# Design review of an antibody Fv against a bacterial HTH arsR-type domain-containing protein

Target, the HTH arsR-type domain-containing protein (residues unprefixed): MKDHDMLAVLKALSNETRLNILCWLREPEKLEPDLPEVIKQEFPGSVCVGSIQEKSGLAQSVISSYLASLLKSGLLESRRYGQYTYYRLNEKGIDAFLEQFAAKLKAKK

Starting Fv (heavy chain H: and light chain L:, each numbered sequentially): VH: QVQLVQSGAEVKKPGASVKVSCKAFGYTFTTYSIHWVRQAPGQGLEWVGWIMPFVDATRYAQKFQGRVTMTRDTSISTAYMELSRLRSDDTAVYYCARLGGTTPPYLDSWGQGTMVTVSS VL: DIQMTQSPSSVSASVGDRVTIACQASQYIGSRLNWYQQRPGKAPQLLIYKVTSLQSGVPSRFSGSGSGTDFTLTINSLQPEDFATYYCQQIKFYTGTFGGGTKLEIK

This is the structural model for those sequences.
């Protein structure tokens, strides 16, 4: 992960709600207990945008903007099923960020 | 203009099956989910189930699990509901309705209804 | 499954009256509540979505209120065309549950 990419992730995380969305998606079944079986099989660990919005209590336009930011920074993945978009954590992107960020701050003098 | 046109009335005996069709017009069929809702004579609305035509995903009310199957044919923009092992208390008007909105969703277009009568 | 309890089951009122219909969910549903109007012999039609939002073409004499588990549909200055049955509905895009309905009869 390049320094530009790491800074993009940090900017995306610099909001309490955007950080909370990632935490909520660590337990997706609490947000979306009713996820249809086909979607569980094809895009496991995902949650519909409506369930994220309901949990946040914020306006739809605000949540859509926050999810777009997290998606662009590589922290989320999305898939569209008809009229609805589903989101889940992008574990590869998160691991890459955490690895680089830790290396940057914990560097030996 | 969005329109849902359902198949005609059916009379069935107990133990038989019925398959109701719902043809969609005026929108892209695979973009929107379809709900099925029934109404027994003189009674309220009862949710039966849901289908997402895009990926053939379904969910049924617990009461109908094992007796209902919802399918679709995207080439003719048509959804189907099949109810098996019919009983007299399955006598109802069966509606299909399109799911609009996202947070929250709402049923924005309804078919005209299909009367299914189950009698011995 | 979430149970929706609607009251009263029927009401008789005069033109010009104010009518209030209650709907209660068995558990917290936030703002996932819609109201439908069904005229005799017709399919239901969307009236109010997201508790308070009027569907296009719905007269301003209709209003919705409430939150969480307790919701209300109000018709101010009842008109003859309001003779119908009204249903509340809790809905997600995968599932939905209706109240038992309230039949509004004009005296």
């Amino acid at each position: 992960m390049k320094d530009h990419d790491m800074l993009a992730v940090l900017k995306a995380l610099s909001n309490e709600t955007r950080l909370n969305i990632l935490c909520w998606l660590r337990e997706p079944e609490k947000l979306e207990p009713d996820l249809p079986e086909v979607i569980k099989q094809e895009f496991p660990g995902s949650v519909c945008v409506g369930s994220i919005q309901e949990k946040s209590g914020l306006a739809q336009s605000v949540i859509s903007s926050y999810l777009a930011s997290l998606l662009k920074s590589g922290l989320l993945e999305s898939r569209r099923y008809g009229q609805y978009t589903y989101y889940r954590l992008n574990e590869k992107g998160i691991d890459a960020f955490l690895e680089q960020f830790a290396a940057k701050l914990k560097a030996k003098k | 203009q969005v329109q849902l046109v359902q198949s005609g009335a059916e009379v069935k005996k107990p133990g038989a099956s019925v398959k109701v069709s719902c043809k969609a017009f005026g929108y892209t069929f695979t973009t929107y989910s379809i709900h099925w809702v029934r109404q027994a004579p003189g009674q309220g609305l009862e949710w039966v189930g849901w289908i997402m035509p895009f990926v053939d995903a379904t969910r049924y009310a617990q009461k109908f699990q094992g007796r209902v199957t919802m399918t679709r044919d995207t080439s003719i923009s048509t959804a189907y509901m099949e109810l098996s092992r019919l009983r007299s208390d399955d006598t109802a008007v069966y509606y299909c309705a399109r799911l609009g909105g996202t947070t929250p969703p709402y049923l924005d277009s309804w078919g005209q209804g299909t009367m299914v009568t189950v009698s011995s | 499954d979430i149970q929706m309890t609607q009251s009263p089951s029927s009401v008789s009122a005069s033109v010009g009256d104010r009518v209030t219909i209650a709907c209660q969910a068995s558990q917290y549903i936030g703002s996932r509540l819609n109201w439908y109007q069904q005229r005799p012999g017709k399919a239901p039609q969307l009236l109010i979505y997201k508790v308070t939002s009027l569907q296009s073409g719905v007269p301003s004499r209709f209003s919705g209120s409430g939150s969480g588990t307790d919701f209300t549909l109000t018709i101010n200055s009842l008109q003859p065309e309001d003779f119908a049955t009204y249903y509340c509905q809790q809905i997600k895009f995968y599932t939905g549950t209706f109240g038992g309905g309230t039949k509004l009869e004009i005296k």

All structures and binding effects here are model predictions, not experimental findings.

1. Isoleucine goes in place of L:Phe93, which rests against the target's Cys48 and Tyr84. For this binder, the change is predicted to help binding, and the variant becomes the parent sequence. Isoleucine touches the same residues, so the contacts do not explain the gain.

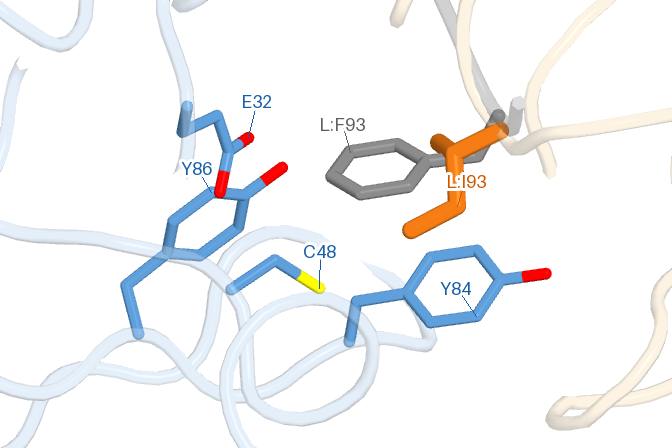
Isoleucine (orange) in place of L:Phe93 (gray), with target Glu32, Cys48, Tyr84 and Tyr86 (blue). In every panel, a dashed line is a polar contact in that particular model; the text follows the consensus of the predictions, so the two can differ.

2. Isoleucine goes in place of L:Thr95, which has no lasting contact with the target. From what the model says, this likely enhances binding greatly, and it joins the parent sequence. Isoleucine lies against Asp34, while H:Ser33 gains hydrogen bonds to Gln83 and Tyr84 and H:Trp50 gains one to Tyr84, although H:Leu99 and H:Gly101 lose contacts there. The larger side chain may help seat both chains.

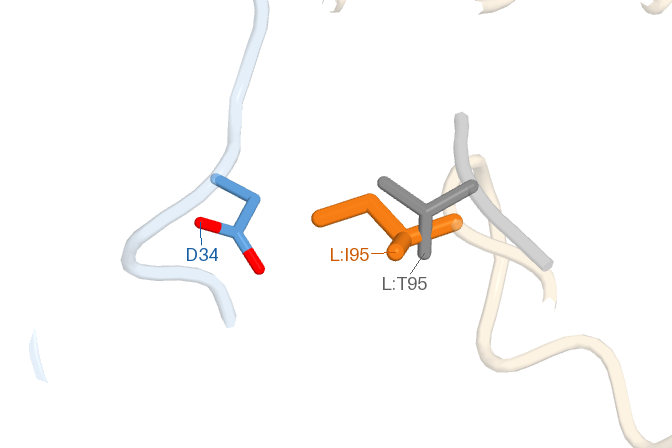
Isoleucine in place of L:Thr95, with target Asp34.

3. This trial puts leucine in place of H:Phe54, tyrosine in place of both H:Thr103 and H:Pro105, and serine in place of L:Gly96. The phenylalanine touches Tyr81 and Gly82, the threonine hydrogen-bonds to Gln60, and the others make no stable contact. Introducing these changes is expected to raise binding, and all four are carried forward. H:Tyr103 lies along Gly50, Gln53 and Glu54 and hydrogen-bonds to Glu54, while H:Tyr105 reaches Tyr84. H:Leu54 keeps Tyr81, and L:Ser96 stays unengaged. The tyrosines plausibly cover more target surface, but no single change can be credited.

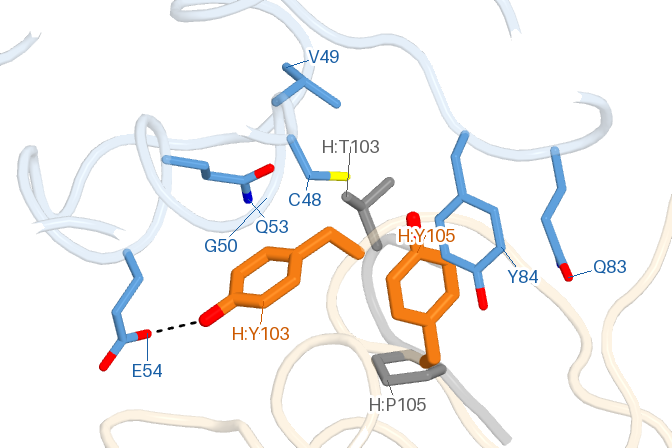
Tyrosines in place of H:Thr103 and H:Pro105, with target Gly50, Gln53, Glu54 and Tyr84.

4. Serine goes in place of H:Gly100, which grazes Gln83. Judged against the parent sequence, it confers greatly diminished predicted binding and is dropped. Serine makes a backbone hydrogen bond to Tyr84, but the bonds from H:Ser33 to Gln83 and from H:Trp50 to Tyr84 disappear. Glycine may permit a loop shape that a side chain disturbs.

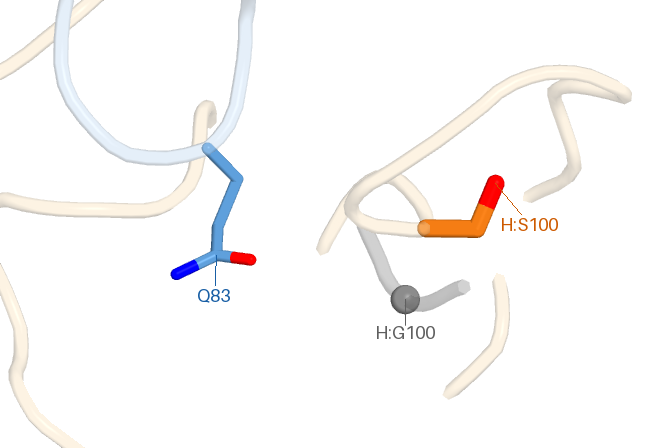
Serine in place of H:Gly100, with target Gln83.

5. Valine goes in place of L:Tyr94, which hydrogen-bonds to Glu32 and Tyr86 and lies against Glu32, Asp34 and Pro36. For this binder, the change is predicted to hinder binding severely, so tyrosine stays. Valine only brushes Asp34, probably because it is too short, and it has no hydroxyl for the hydrogen bonds.

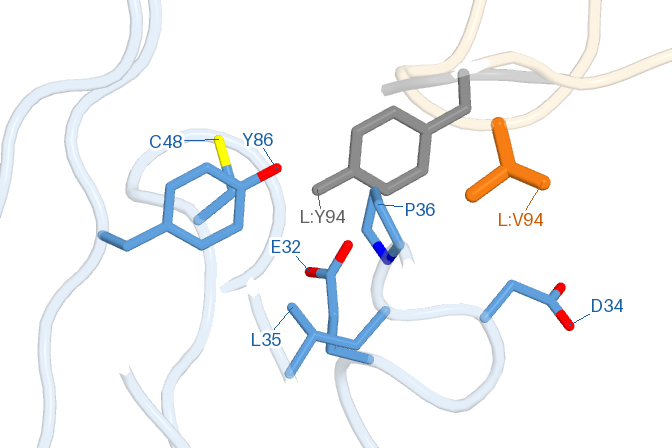
Valine in place of L:Tyr94, with target Glu32, Asp34, Pro36 and Tyr86.

6. Phenylalanine goes in place of H:Tyr32, which leans on Gln83. From what the model says, this likely has no appreciable effect on binding, and the parent sequence stands. The ring still meets Gln83, suggesting that the hydroxyl matters little here.

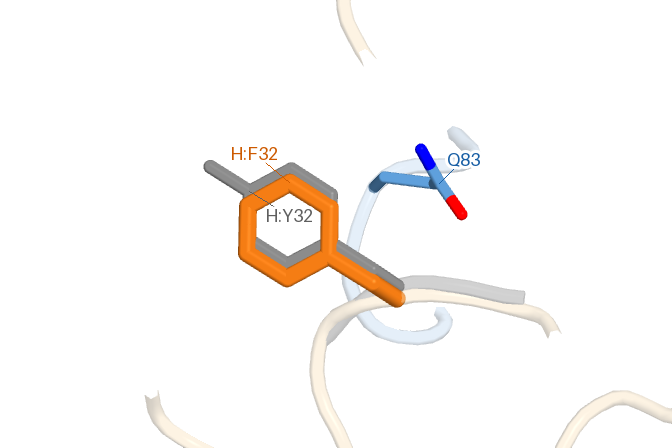
Phenylalanine in place of H:Tyr32, with target Gln83.

7. This trial puts threonine in place of H:Ser33, tyrosine in place of H:Leu99, and leucine in place of both H:Arg59 and L:Ile93. H:Ser33 and H:Leu99 engage Gln83 and Tyr84, the arginine hydrogen-bonds to the backbone of Asp34 and Leu35, and the isoleucine touches Cys48, Gly50 and Tyr84. Introducing the set is expected to lower binding sharply, and none is kept. H:Thr33 holds Gln83 but loses the bond to Tyr84, H:Leu59 and H:Tyr99 lose their predecessors' hydrogen bonds, and L:Leu93 touches Glu32 and Cys48. The missing bonds are a likely cause, though the changes cannot be separated.

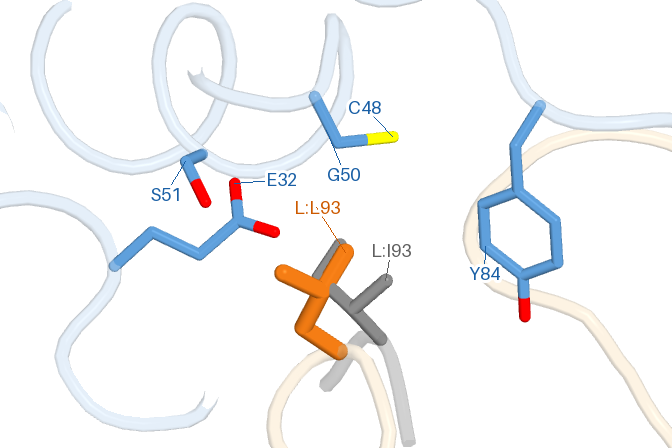
Leucine in place of L:Ile93, with target Glu32, Cys48, Gly50 and Tyr84.

8. Arginine goes in place of L:Tyr94, the hydrogen-bond partner of Glu32 and Tyr86. Judged against the parent sequence, it confers much weaker modelled binding and is discarded. Arginine merely skims Leu31 through Asp34 and Ser51. Despite the nearby acidic residues, a flexible positive side chain seems a poor substitute for the ring and hydroxyl.

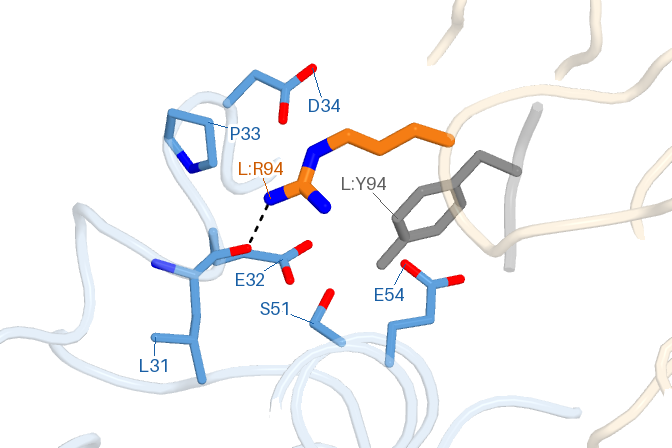
Arginine in place of L:Tyr94, with the parent overlaid on the new pose beside target Leu31 through Asp34 and Ser51.

9. Phenylalanine goes in place of both H:Leu99 and L:Ile93, serine in place of H:Thr102, and threonine in place of H:Tyr103. The leucine engages Gln83 and Tyr84, the isoleucine touches Cys48, Gly50 and Tyr84, H:Thr102 grazes Gln60, and the tyrosine covers Gly50, Gln53 and Glu54. For this binder, the combination is predicted to hinder binding greatly and is dropped. The model cannot place the binder reliably, so contacts offer no explanation.

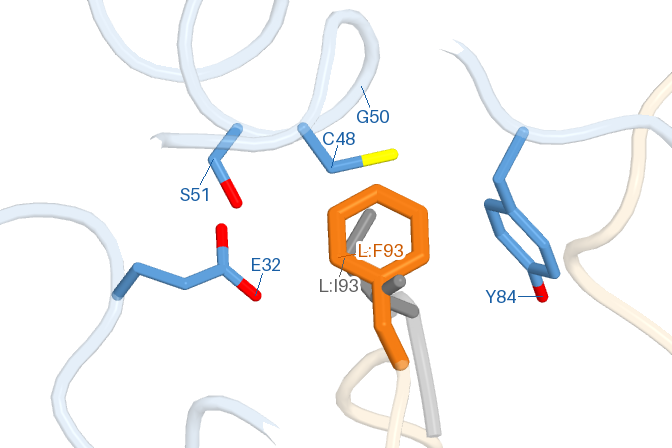
Phenylalanine in place of L:Ile93, with target Cys48, Gly50 and Tyr84.

10. Glutamine goes in place of L:Tyr94, which contacts Glu32, Asp34, Pro36 and Tyr86. From what the model says, this likely diminishes binding greatly, and tyrosine remains. The pose is too uncertain to interpret, but polarity alone appears insufficient here.

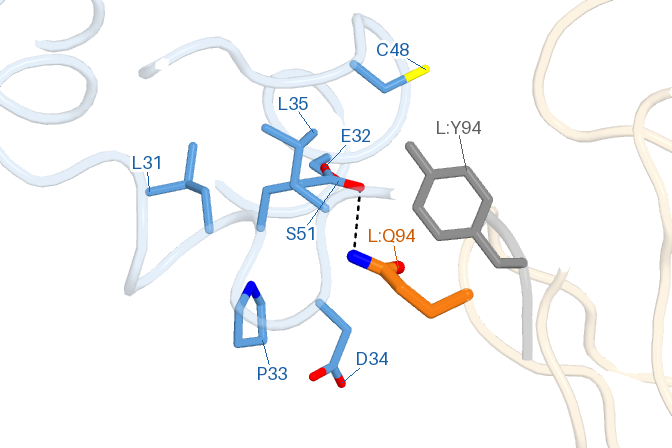
Glutamine in place of L:Tyr94, with target Leu31 through Leu35, Cys48 and Ser51.

11. Phenylalanine alone goes in place of L:Ile93, which sits against Cys48, Gly50 and Tyr84. Introducing it is expected to lower binding, so isoleucine stays. The ring touches Glu32, Cys48, Gly50 and Ser51, and a backbone hydrogen bond to Tyr84 forms, but H:Thr31, H:Tyr32 and H:Met52 lose packing. Consistent with trial 1, the bulkier residue may fit less well, here at the heavy chain's expense.

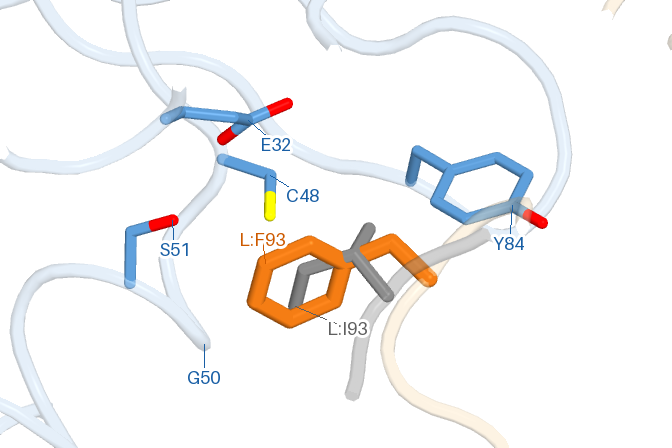
Phenylalanine in place of L:Ile93, with target Glu32, Cys48, Gly50, Ser51 and Tyr84.

12. This trial puts isoleucine in place of H:Ser33, threonine in place of H:Tyr103, methionine in place of L:Ile93, and lysine in place of L:Tyr94. Their respective partners include Gln83, Glu54, Cys48 and Glu32. Judged against the parent sequence, the set confers far poorer predicted binding and is rejected. H:Ile33 and L:Lys94 meet Tyr84, H:Thr103 touches Gly50 and Gln60, and L:Met93 makes a backbone hydrogen bond to Glu54. Losing L:Tyr94 could be enough, though the other changes may contribute.

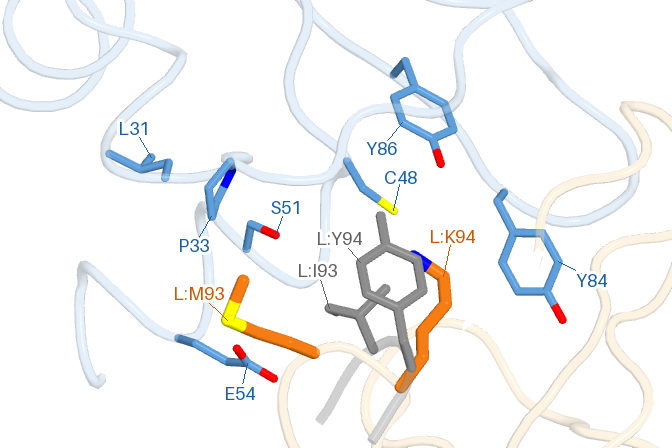
Lysine in place of L:Tyr94 and methionine in place of L:Ile93, with the parent overlaid on the new pose beside target Cys48, Glu54 and Tyr84.

13. Leucine goes in place of H:Thr31, which touches Gly82 and bonds backbone to backbone with Gln83. For this binder, the change is predicted to be roughly binding-neutral and is not adopted. The Gly82 contact goes but the backbone bond survives, which probably explains the tolerance.

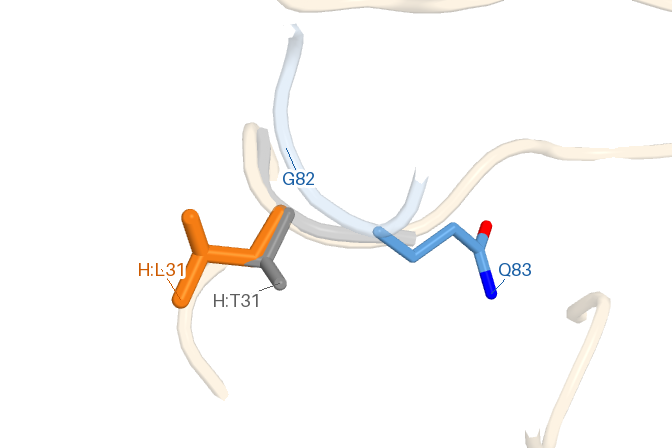
Leucine in place of H:Thr31, with target Gly82 and Gln83.

14. Aspartate goes in place of H:Met52, which nestles among Ile39, Tyr81, Tyr84 and Tyr86. From what the model says, this likely diminishes binding severely, so methionine is retained. Aspartate scarcely reaches Tyr81 and Tyr84, and H:Thr31 loses its bond to Gln83. A short, charged side chain presumably suits this largely hydrophobic patch poorly.

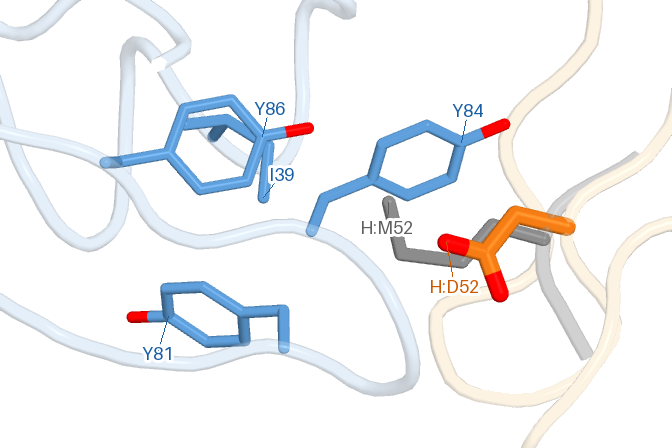
Aspartate in place of H:Met52, with target Ile39, Tyr81, Tyr84 and Tyr86.

15. Methionine goes in place of L:Tyr94, which bridges Tyr86 and the loop from Glu32 to Pro36. Introducing it is expected to lower binding greatly, and the parent sequence stands. Methionine makes only glancing contact with Asp34, and H:Trp50 leaves Pro36. Hydrophobic bulk alone apparently cannot replace tyrosine.

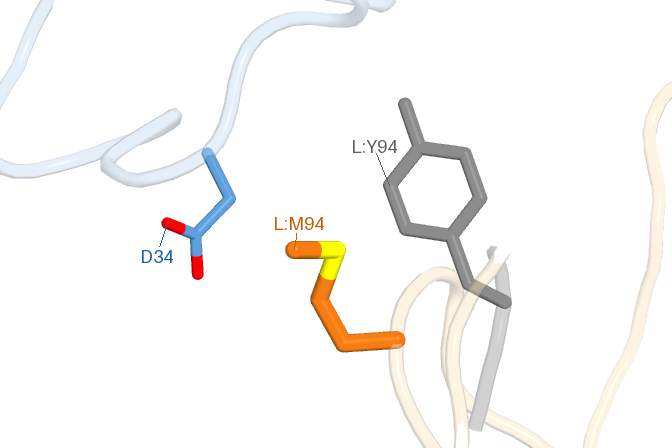
Methionine in place of L:Tyr94, with the parent overlaid on the new pose beside target Asp34.

16. Isoleucine goes in place of H:Tyr105, which rests on Tyr84. Judged against the parent sequence, it confers greatly diminished computed binding and is dropped. Isoleucine still touches Tyr84, but H:Ser33 loses its hydrogen bonds to Gln83 while H:Gly101 gains backbone bonds to Gln83 and Tyr84. The tyrosine may keep this target segment aligned with H:Ser33.

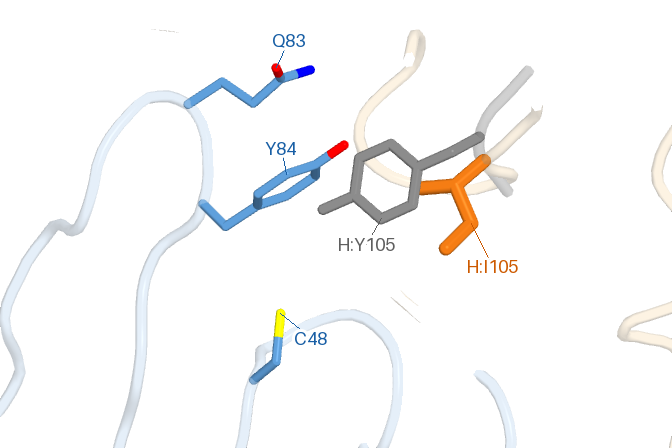
Isoleucine in place of H:Tyr105, with target Cys48, Gln83 and Tyr84.

17. This trial puts isoleucine in place of H:Trp50, aspartate in place of H:Leu99, asparagine in place of H:Thr102, and serine in place of L:Tyr94. The tryptophan engages Pro36 and Tyr84, the leucine meets Gln83 and Tyr84, the threonine grazes Gln60, and the tyrosine bonds to Glu32 and Tyr86. For this binder, the set is predicted to hinder binding severely and is not kept. H:Asp99 hydrogen-bonds to Gln83, but H:Ile50 only brushes Tyr84, H:Asn102 skims Gln83, and L:Ser94 makes no lasting contact. Removing both aromatic side chains is a plausible cause, though this trial isolates neither.

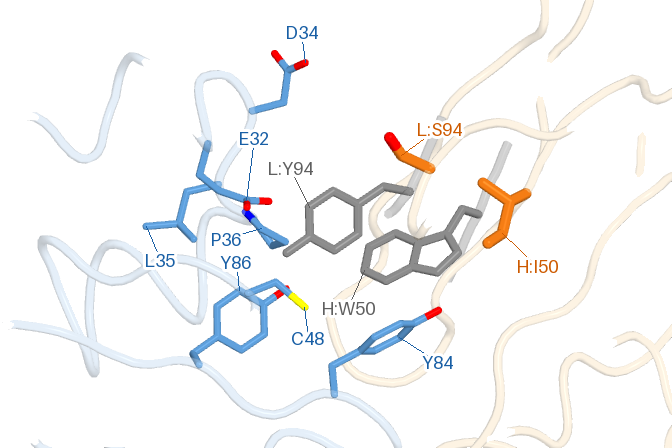
Serine in place of L:Tyr94 and isoleucine in place of H:Trp50, with target Glu32, Asp34, Pro36, Tyr84 and Tyr86.

The best design comes from trial 3 and carries H:Leu54, H:Tyr103, H:Tyr105, L:Ile93, L:Ile95 and L:Ser96. It is predicted to bind far better than the starting Fv, and its interface is modelled with confidence.

Final Fv: VH: QVQLVQSGAEVKKPGASVKVSCKAFGYTFTTYSIHWVRQAPGQGLEWVGWIMPLVDATRYAQKFQGRVTMTRDTSISTAYMELSRLRSDDTAVYYCARLGGTYPYYLDSWGQGTMVTVSS VL: DIQMTQSPSSVSASVGDRVTIACQASQYIGSRLNWYQQRPGKAPQLLIYKVTSLQSGVPSRFSGSGSGTDFTLTINSLQPEDFATYYCQQIKIYISTFGGGTKLEIK

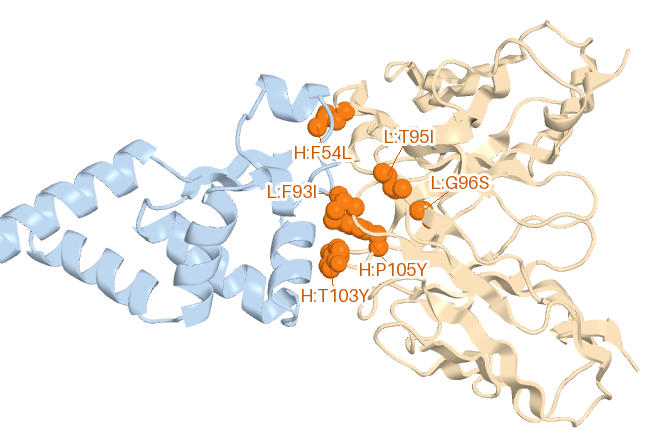
The final complex, with the target pale blue, the binder pale orange and the changed side chains as orange spheres.

The predictions favor a binder that holds both the target segment from Tyr81 to Tyr86 and the loop from Glu32 to Pro36. Around Gln83 and Tyr84, they favor hydrogen bonds from the small H:Ser33, from H:Trp50 and through the backbone at H:Thr31 and H:Leu99, supported by H:Gly100 and the aromatic H:Tyr105. The patch beside Ile39 suits the long, nonpolar H:Met52. At the loop, L:Tyr94 appears to need its ring and hydroxyl, L:Ile95 brings the largest gain from a single change, and H:Arg59 bonds to the target backbone. Beside Cys48, the branched L:Ile93 is preferred to phenylalanine. H:Tyr103 and a salt bridge from L:Arg32 add contact at Glu54, though neither is tested alone.

The model tolerates leucine in place of H:Thr31 and phenylalanine in place of H:Tyr32. It argues against replacing L:Tyr94, putting aspartate at H:Met52, adding a side chain at H:Gly100 or removing the ring of H:Tyr105. It also tends to disfavor changes that gain a local contact while disturbing the hydrogen bonds to Gln83 and Tyr84.